# Designing a nanobody against a DUF2922 domain-containing protein

The target is a DUF2922 domain-containing protein, or possibly one domain of it. The site is mostly a helical surface that mixes acidic, polar and hydrophobic side chains, with nearby strand and loop residues at its borders.

Target sequence: MKTLQLNFVTEIGKNYTMTIVSPKEGLTSEEVLQVMESLISQNYITTTSGALKTIKSAKLIDRTEQILFENK

The binder is a 124-residue nanobody, with three binding loops (CDR1, CDR2 and CDR3) on a supporting framework.

Starting sequence: EVQVVESGGGLVQPGGSLRLSCAASGFTSGFGPSLFAWYRQAPGNQHERVAIISKRGTTLYRDSVKGRFTISRDNAKNTGYLQMNSLKSEDTAVYYCATYEPGPNPFSPFLRYWGQGTQVTVSS

In silico complex, binder last:
């Protein structure tokens, strides 16, 4: 299962992370950066720590599990 | 109609410098381009991203140019720049500017526009 974490810094200097579950395949850095820039420019999200101010990082996390046993 | 025009290419000796410019115009959003990116392609190779800069100044660089190249932009002029220092023969390529027009919301598809390219040649 893949998740995309978008990390920002808010107006008052606090970290804020937006998590997207099952992002589309083949995402490029340009596409992710474009989304993050638009989230800030369009003031799309308000946080308890104010508006998003700067782009910090983006992480694509790919988690796999092996079920060794399961009782249903 | 969106237009993207590169300039500043040329012939330079190893260790030299060039500054590329990318003039963008014709955007319908009124906010201008959200991103500027520089790509390059040498004969026989796939094109590769060199650097990208967002409207607020977030930059990404290809590792092989980090510390030698600097991307910048002038938002008032809708113009992007690539300062190339300490040039090497491996930097020889056609350099292409790409610009991006944002959609109506952050997750909408965006449009990407390409210039025609400017040749950079590094040789002794």
């Amino acid at each position: 299962m893949k998740t995309l974490q978008l990390n920002f810094v808010t107006e008052i200097g606090k970290n804020y992370t937006m998590t997207i579950v099952s992002p589309k395949e083949g995402l490029t850095s340009e596409e992710v950066l474009q989304v993050m820039e638009s989230l800030i420019s369009q003031n799309y999200i308000t946080t308890t720590s104010g508006a998003l101010k700067t782009i910090k990082s983006a992480k694509l996390i790919d988690r796999t599990e092996q079920i060794l046993f399961e009782n249903k | 109609e969106v237009q993207v025009v590169e300039s500043g290419g040329g012939l330079v000796q190893p260790g030299g410098s060039l500054r590329l410019s990318c003039a963008a115009s014709g955007f319908t959003s009124g906010f201008g381009p959200s991103l500027f990116a520089w790509y390059r392609q040498a004969p026989g190779n796939q094109h590769e991203r060199v650097a990208i800069i967002s409207k607020r100044g977030t930059t990404l660089y290809r590792d092989s140019v980090k510390g030698r190249f600097t991307i910048s932009r002038d938002n008032a002029k809708n113009t992007g720049y690539l300062q190339m220092n300490s040039l090497k023969s491996e930097d020889t390529a056609v350099y292409y500017c790409a610009t991006y027009e944002p959609g109506p919301n952050p997750f909408s598809p965006f449009l990407r526009y390409w210039g025609q390219g400017t040749q950079v040649t590094v040789s002794s």

Numbering runs sequentially along each chain and follows no antibody scheme. All structures and binding outcomes here are computed, not measured. Each variant is made from and compared with the parent, the best design so far.

## S34T and S54Y

Binder S34, in CDR1, hydrogen-bonds to target Q34. Binder S54, in CDR2, lies against target L33 and E37 and hydrogen-bonds to the latter. This variant enlarges both serines.

The prediction rates the pair as strongly unfavorable for binding. No reliable pose emerges. Crowding at closely fitted polar positions is plausible, though neither mutation is isolated.

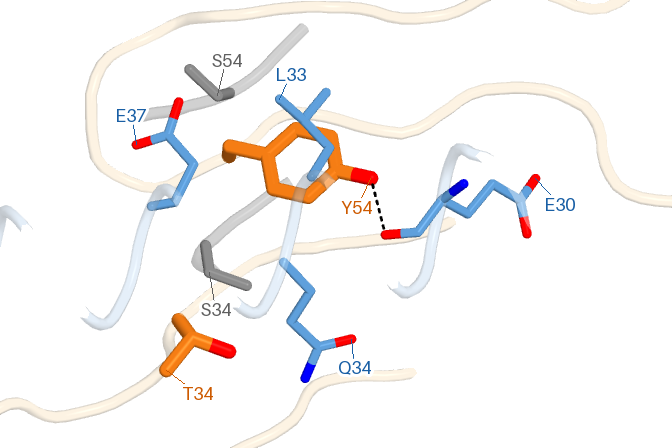
S54Y and S34T near target E30, L33, Q34 and E37, with old side chains gray, new ones orange and target residues blue. The close-ups each come from a single predicted structure, whose polar contacts are dashed; the discussion ignores those that don't recur across predictions.

## L60R

Binder L60, in CDR2, only grazes target S29 and L33. Arginine adds length and positive charge.

With L60R, predicted binding suffers badly. The nanobody cannot be placed with confidence, and the leucine's slight contacts do not explain so large a loss.

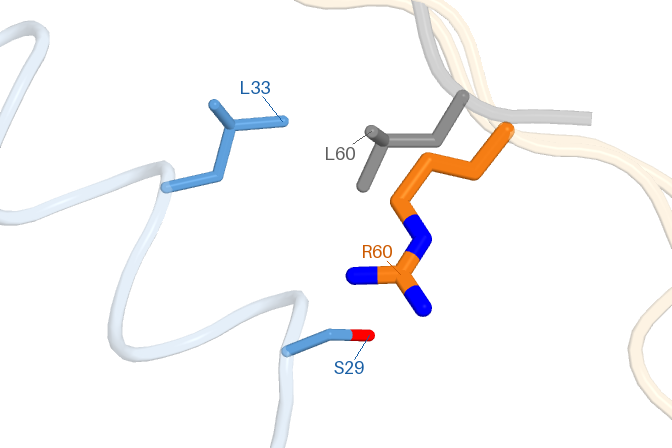
L60R beside target S29 and L33.

## K55R

Binder K55, in CDR2, rests against target E37. Arginine keeps the charge but spreads it over a broader group.

Think of K55R as roughly neutral for predicted binding. R55 only brushes E37, so the lysine's closer contact may contribute little. The starting design remains the parent.

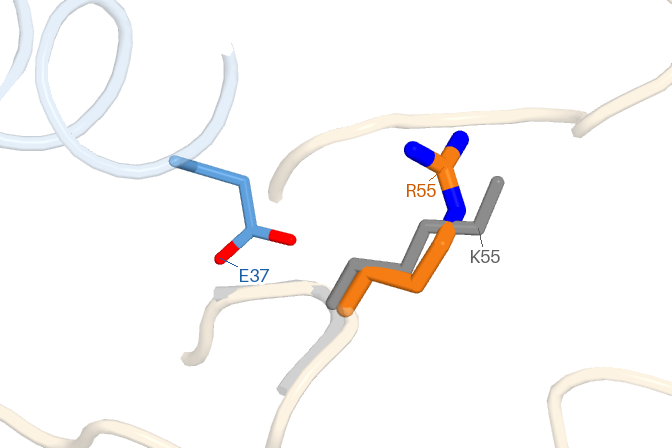
K55R beside target E37.

## L35W and L60N

Binder L35, in CDR1, sits against target E30, L33 and Q34, while binder L60 skims S29 and L33. The first becomes bulky tryptophan and the second polar asparagine.

If both are introduced, the computed verdict is severe impairment of binding. There is no dependable pose to inspect. Tryptophan may be too large to fit against the helix, but L60N could also be responsible.

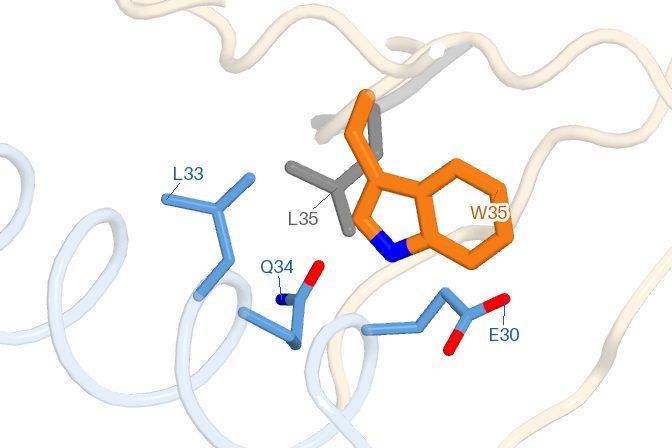
L35W, with the variant laid onto the parent's pose, near target E30, L33 and Q34.

## L35R

Here binder L35 changes alone, putting arginine where leucine meets target E30, L33 and Q34.

The modelled effect on binding is strongly unfavorable. The bound arrangement is uncertain. A nearby glutamate does not guarantee a salt bridge, and the likely cost is the loss of a well-fitted hydrophobic side chain.

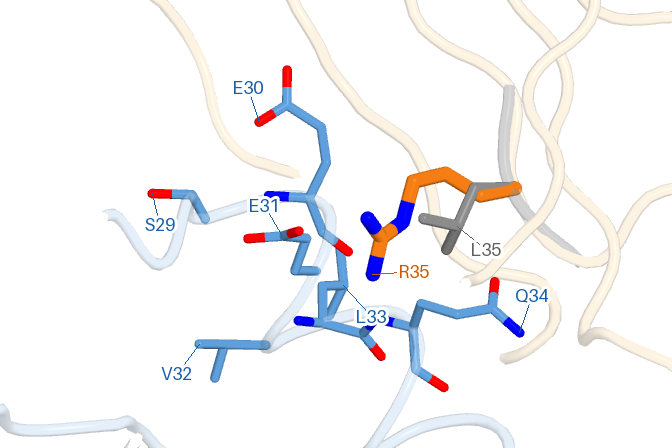
L35R, with the variant laid onto the parent's pose, beside target S29 through Q34.

## G103F

Binder G103, in CDR3, makes only faint contact with target Q42. Phenylalanine puts a ring where there is no side chain.

As for G103F, predicted binding suffers greatly. No trustworthy pose results. Glycine allows backbone angles that other residues resist, so the loop may need its flexibility or its small size.

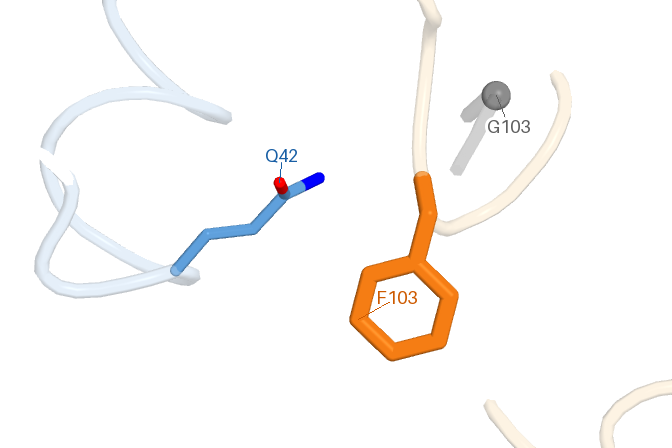
G103F near target Q42, with the variant superimposed on the parent's pose.

## L35T and F110A

Binder L35 contacts target E30, L33 and Q34, and binder F110, in CDR3, covers E31 and Q34. Both side chains shrink.

Think of this pair as a downgrade to predicted binding. The pose is unresolved. Removing nonpolar surface around target Q34 probably loosens the fit, though the loss cannot be divided between the mutations.

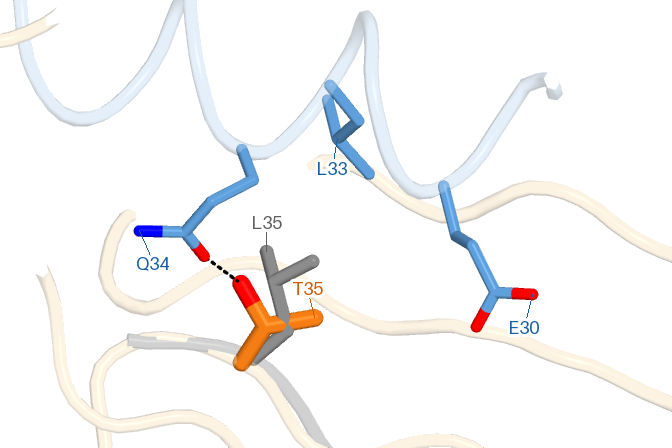
L35T beside target E30, L33 and Q34.

## L111K

Binder L111, in CDR3, has no consistent contact with the target. Lysine makes this hydrophobic position charged.

If L111K is introduced, the predicted verdict is improved binding, and this variant becomes the parent. K111 has no consistent contact either, but other binder residues gain some: Y100 hydrogen-bonds to target E30, R112 forms a salt bridge with E30, and F31 meets Q42. Binder R56 loses its packing against E37. The benefit appears indirect, perhaps through a shift in how CDR3 sits.

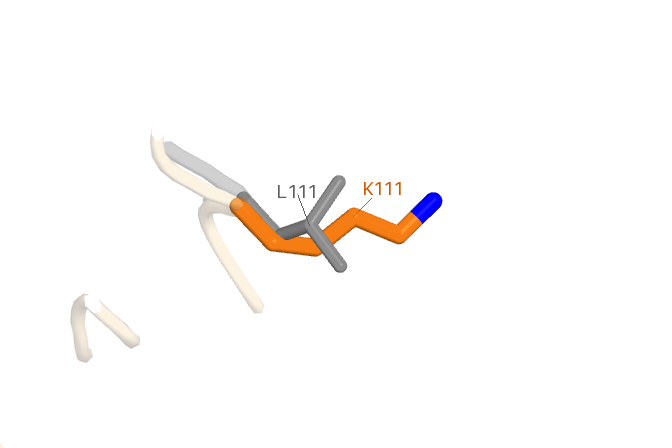
L111K, with no target residue close enough to be drawn.

## L35V

In the new parent, binder L35 lies against target L33 and Q34. Valine is also hydrophobic, but is shorter and branches nearer the backbone.

The prediction marks L35V as very unfavorable for binding. V35 keeps both contacts, and binder R49 and R56 gain packing against target E30 and E37, respectively. However, the bonds from binder Y100 and R112 to E30 disappear. Leucine's exact shape may seat the helix where those bonds can form.

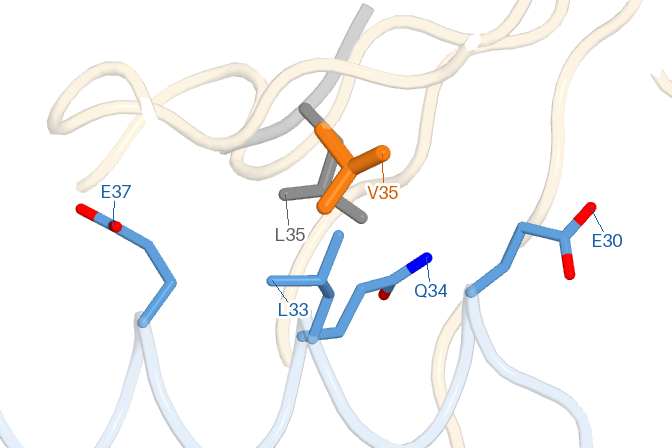
L35V among target E30, L33, Q34 and E37.

## F31I and Y100I

Binder F31, in CDR1, touches target Q42. Binder Y100, in CDR3, lies against target E30 and hydrogen-bonds to it. Both become isoleucine.

With these mutations, modelled binding suffers. I31 has no persistent contact, and I100, lacking a hydroxyl, meets Q34 instead of E30. Binder L60 gains contact with target L33, while target E37 loses its packing with K55 and its backbone hydrogen bond with R56. The missing bond to E30 is one plausible cause among several.

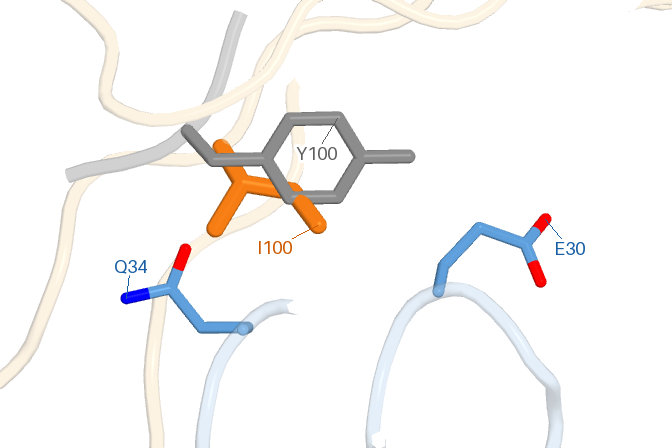
Y100I near target E30 and Q34.

## Y100K

Binder Y100 now changes alone, offering target E30 a positive charge in place of a ring and hydroxyl.

Think of Y100K as a major downgrade to expected binding. No convincing pose is found. Lysine and isoleucine both lack the rigid ring that positions a hydrogen-bond donor, which may be what this spot requires.

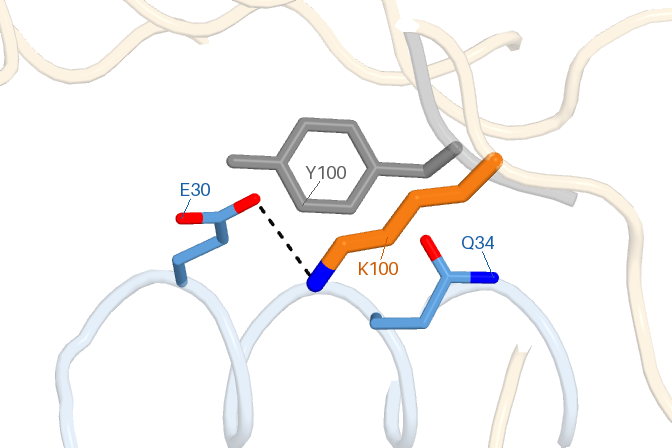
Y100K near target E30 and Q34.

## K55R and F107K

Binder K55 rests on target E37, while binder F107, in CDR3, nestles among target M18, V35, L39 and Y44.

If K55R and F107K are introduced together, the prediction is greatly impaired binding. R55 just grazes E37, and K107 just grazes target K24. Binder F110 gains contact with E30, but F31 leaves Q42, L35 leaves Q34, and G103 loses a backbone hydrogen bond to Q42. Since K55R alone is about neutral in the starting design, the likelier cause is a charge replacing the ring at a hydrophobic patch.

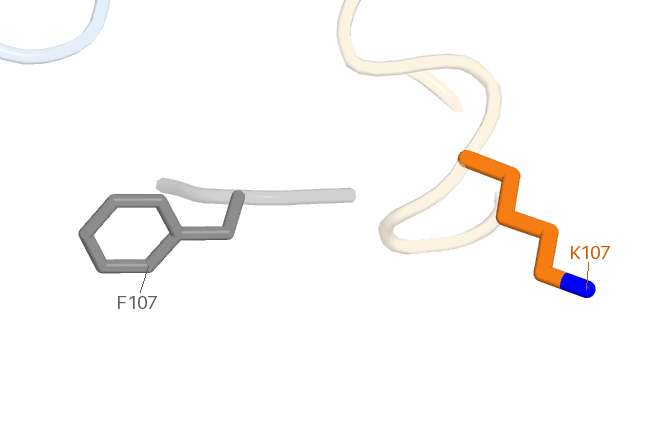
F107K, with the parent laid onto the new pose and no target residue near enough to be drawn.

## L35K

Binder L35, against target L33 and Q34, becomes a flexible, charged lysine.

The computed effect on binding is highly unfavorable. The complex has no reliable pose. Alongside the arginine and valine variants, this suggests that the position needs both leucine's hydrophobicity and its shape.

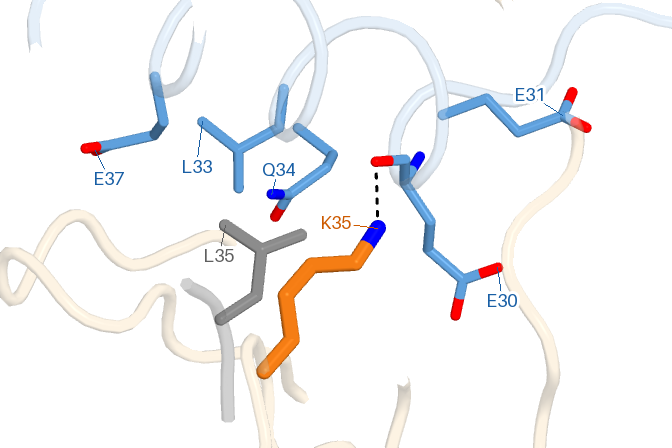
L35K near target E30, E31, L33, Q34 and E37.

## R56S

Binder R56, in CDR2, makes a backbone hydrogen bond to target E37 and leans on I40. Serine is much shorter and uncharged.

In the case of R56S, predicted binding improves, and the mutation joins L111K in the parent. S56 gives up I40 but keeps the backbone bond and adds a side-chain hydrogen bond to E37. Binder R49 also gains packing against target E30. A short hydroxyl probably meets E37 more precisely than a long, mobile arginine can.

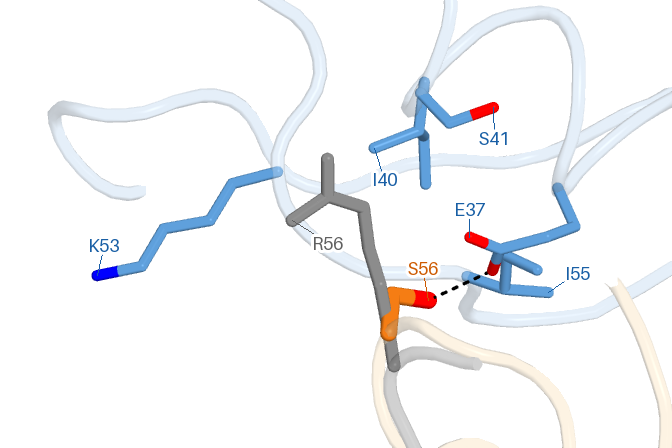
R56S near target E37, I40, S41, K53 and I55.

## K55R and P102F

Binder K55 lies against target E37. Binder P102, in CDR3, only skims target Q34, S38 and Q42.

Think of K55R with P102F as an upgrade to predicted binding, and both pass into the parent. F102 spreads across target E37, S38, S41 and Q42, while R55 contacts E37 and hydrogen-bonds to S41. Binder E101 gains a backbone hydrogen bond to Q34, although F31 and P106 lose packing with Q42, and F107 with L39.

The ring plausibly fills space that proline leaves open. K55R alone changes little in the starting design, but it makes a new bond here, so both mutations may contribute.

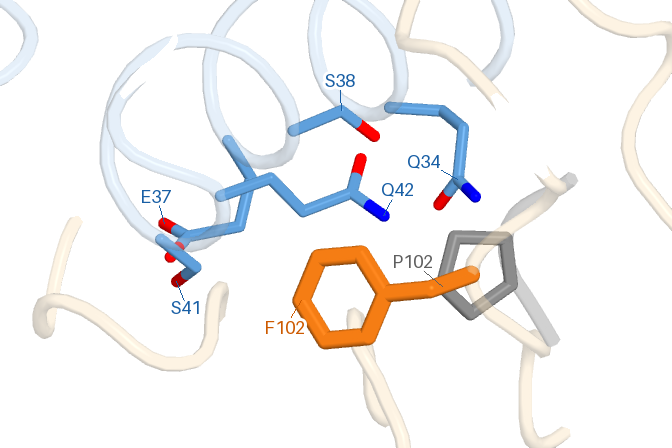
P102F beside target Q34, E37, S38, S41 and Q42.

## G103F and R112Q

In this parent's CDR3, G103 makes a backbone hydrogen bond to target Q42, and R112 forms a salt bridge with target E30.

If both mutations are made, binding is expected to be severely impaired. F103 only brushes target Y44, and Q112 has no lasting contact. Binder F31 and I52 gain contacts with Q42 and E30, respectively, but R49 loses its hydrogen bond to S29, R55 its bond to S41, and P106 its contact with S38. G103F is already damaging alone in the starting design, and losing the salt bridge may add to the cost.

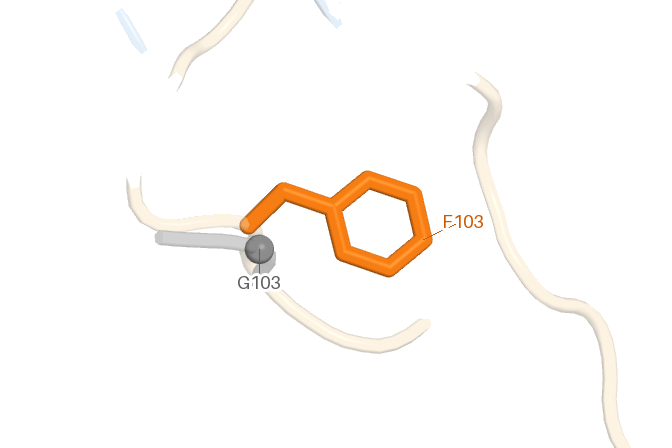
G103F, with no target residue within drawing distance.

## L60H and G103N

Binder L60 lightly touches target S29 and L33, while binder G103 has its backbone bond to Q42. Both receive polar side chains.

The prediction rates this pair as deeply unfavorable for binding. The pose is too uncertain to interpret. Other substitutions at each position are harmful alone, so either mutation could be responsible.

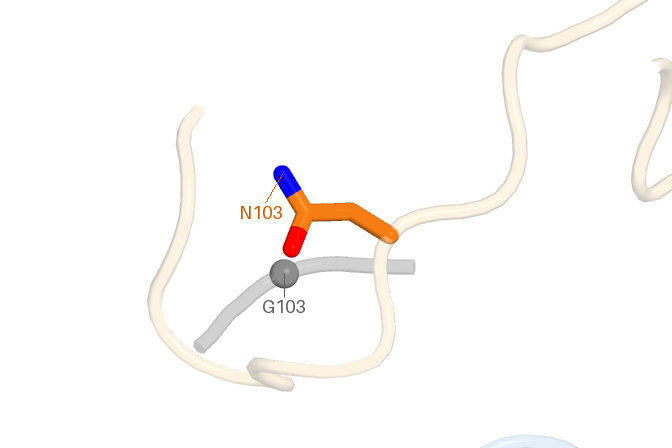
G103N, with no target residue close enough to appear.

## S56R

Binder S56 hydrogen-bonds to target E37 through both backbone and side chain. This mutation restores the original arginine.

With S56R, predicted binding suffers sharply, and the parent keeps serine. R56 retains the backbone bond and lies against E37 and I40, but the side-chain bond is gone, as is binder R49's bond to target S29. New contacts from binder I52 to E30 and F107 to L39, plus a backbone bond from R55 to E37, do not compensate. This reversal supports the inference that serine's hydroxyl matters.

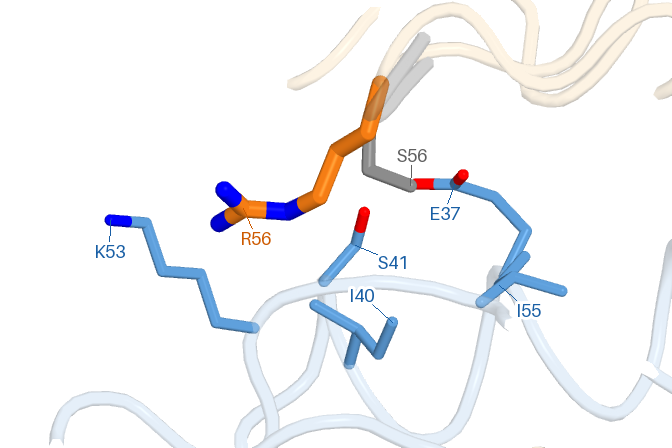
S56R near target E37, I40, S41, K53 and I55.

## The final design

The best design carries K55R, R56S, P102F and L111K. Its predicted binding is far better than the starting design's, and its modelled interface is moderately confident.

Final sequence: EVQVVESGGGLVQPGGSLRLSCAASGFTSGFGPSLFAWYRQAPGNQHERVAIISRSGTTLYRDSVKGRFTISRDNAKNTGYLQMNSLKSEDTAVYYCATYEFGPNPFSPFKRYWGQGTQVTVSS

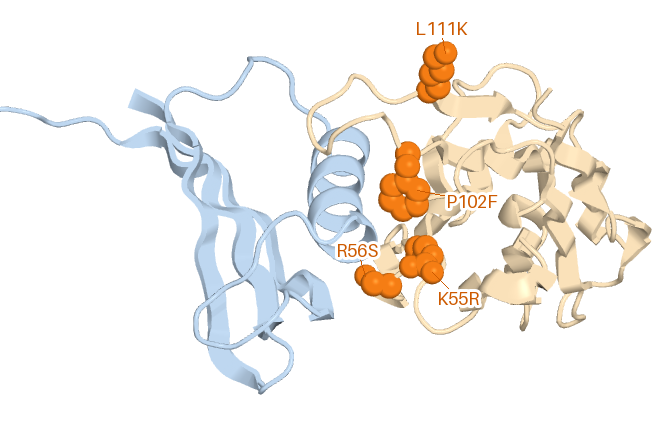
The whole final complex, with the target pale blue, the binder pale orange and side chains that differ from the start as orange spheres.

## What this target wants from a binder

The predictions favor well-placed polar partners for the helix's glutamates. Target E30 takes hydrogen bonds from binder Y39 and Y100 and a salt bridge from R112. Target E37 is served by the small hydroxyls of binder S54 and S56, with R55 alongside reaching target S41.

They also favor closely fitted nonpolar side chains: binder L35 against target L33 and Q34, F107 against V35, and F110 against E31 and Q34. An aromatic ring at binder position 102, tested together with R55, covers the helix from E37 to Q42. Glycine is preferred at binder position 103, and lysine over leucine at 111, probably for their effects on the loop.

The predictions argue against resizing or charging binder L35, replacing G103 or L60 because their contacts look slight, and trading the rings of Y100 or F107 for lysine. Although the site is acidic, added positive charge at the interface is generally disfavored in these variants, and shape and hydrogen-bond placement appear to matter more.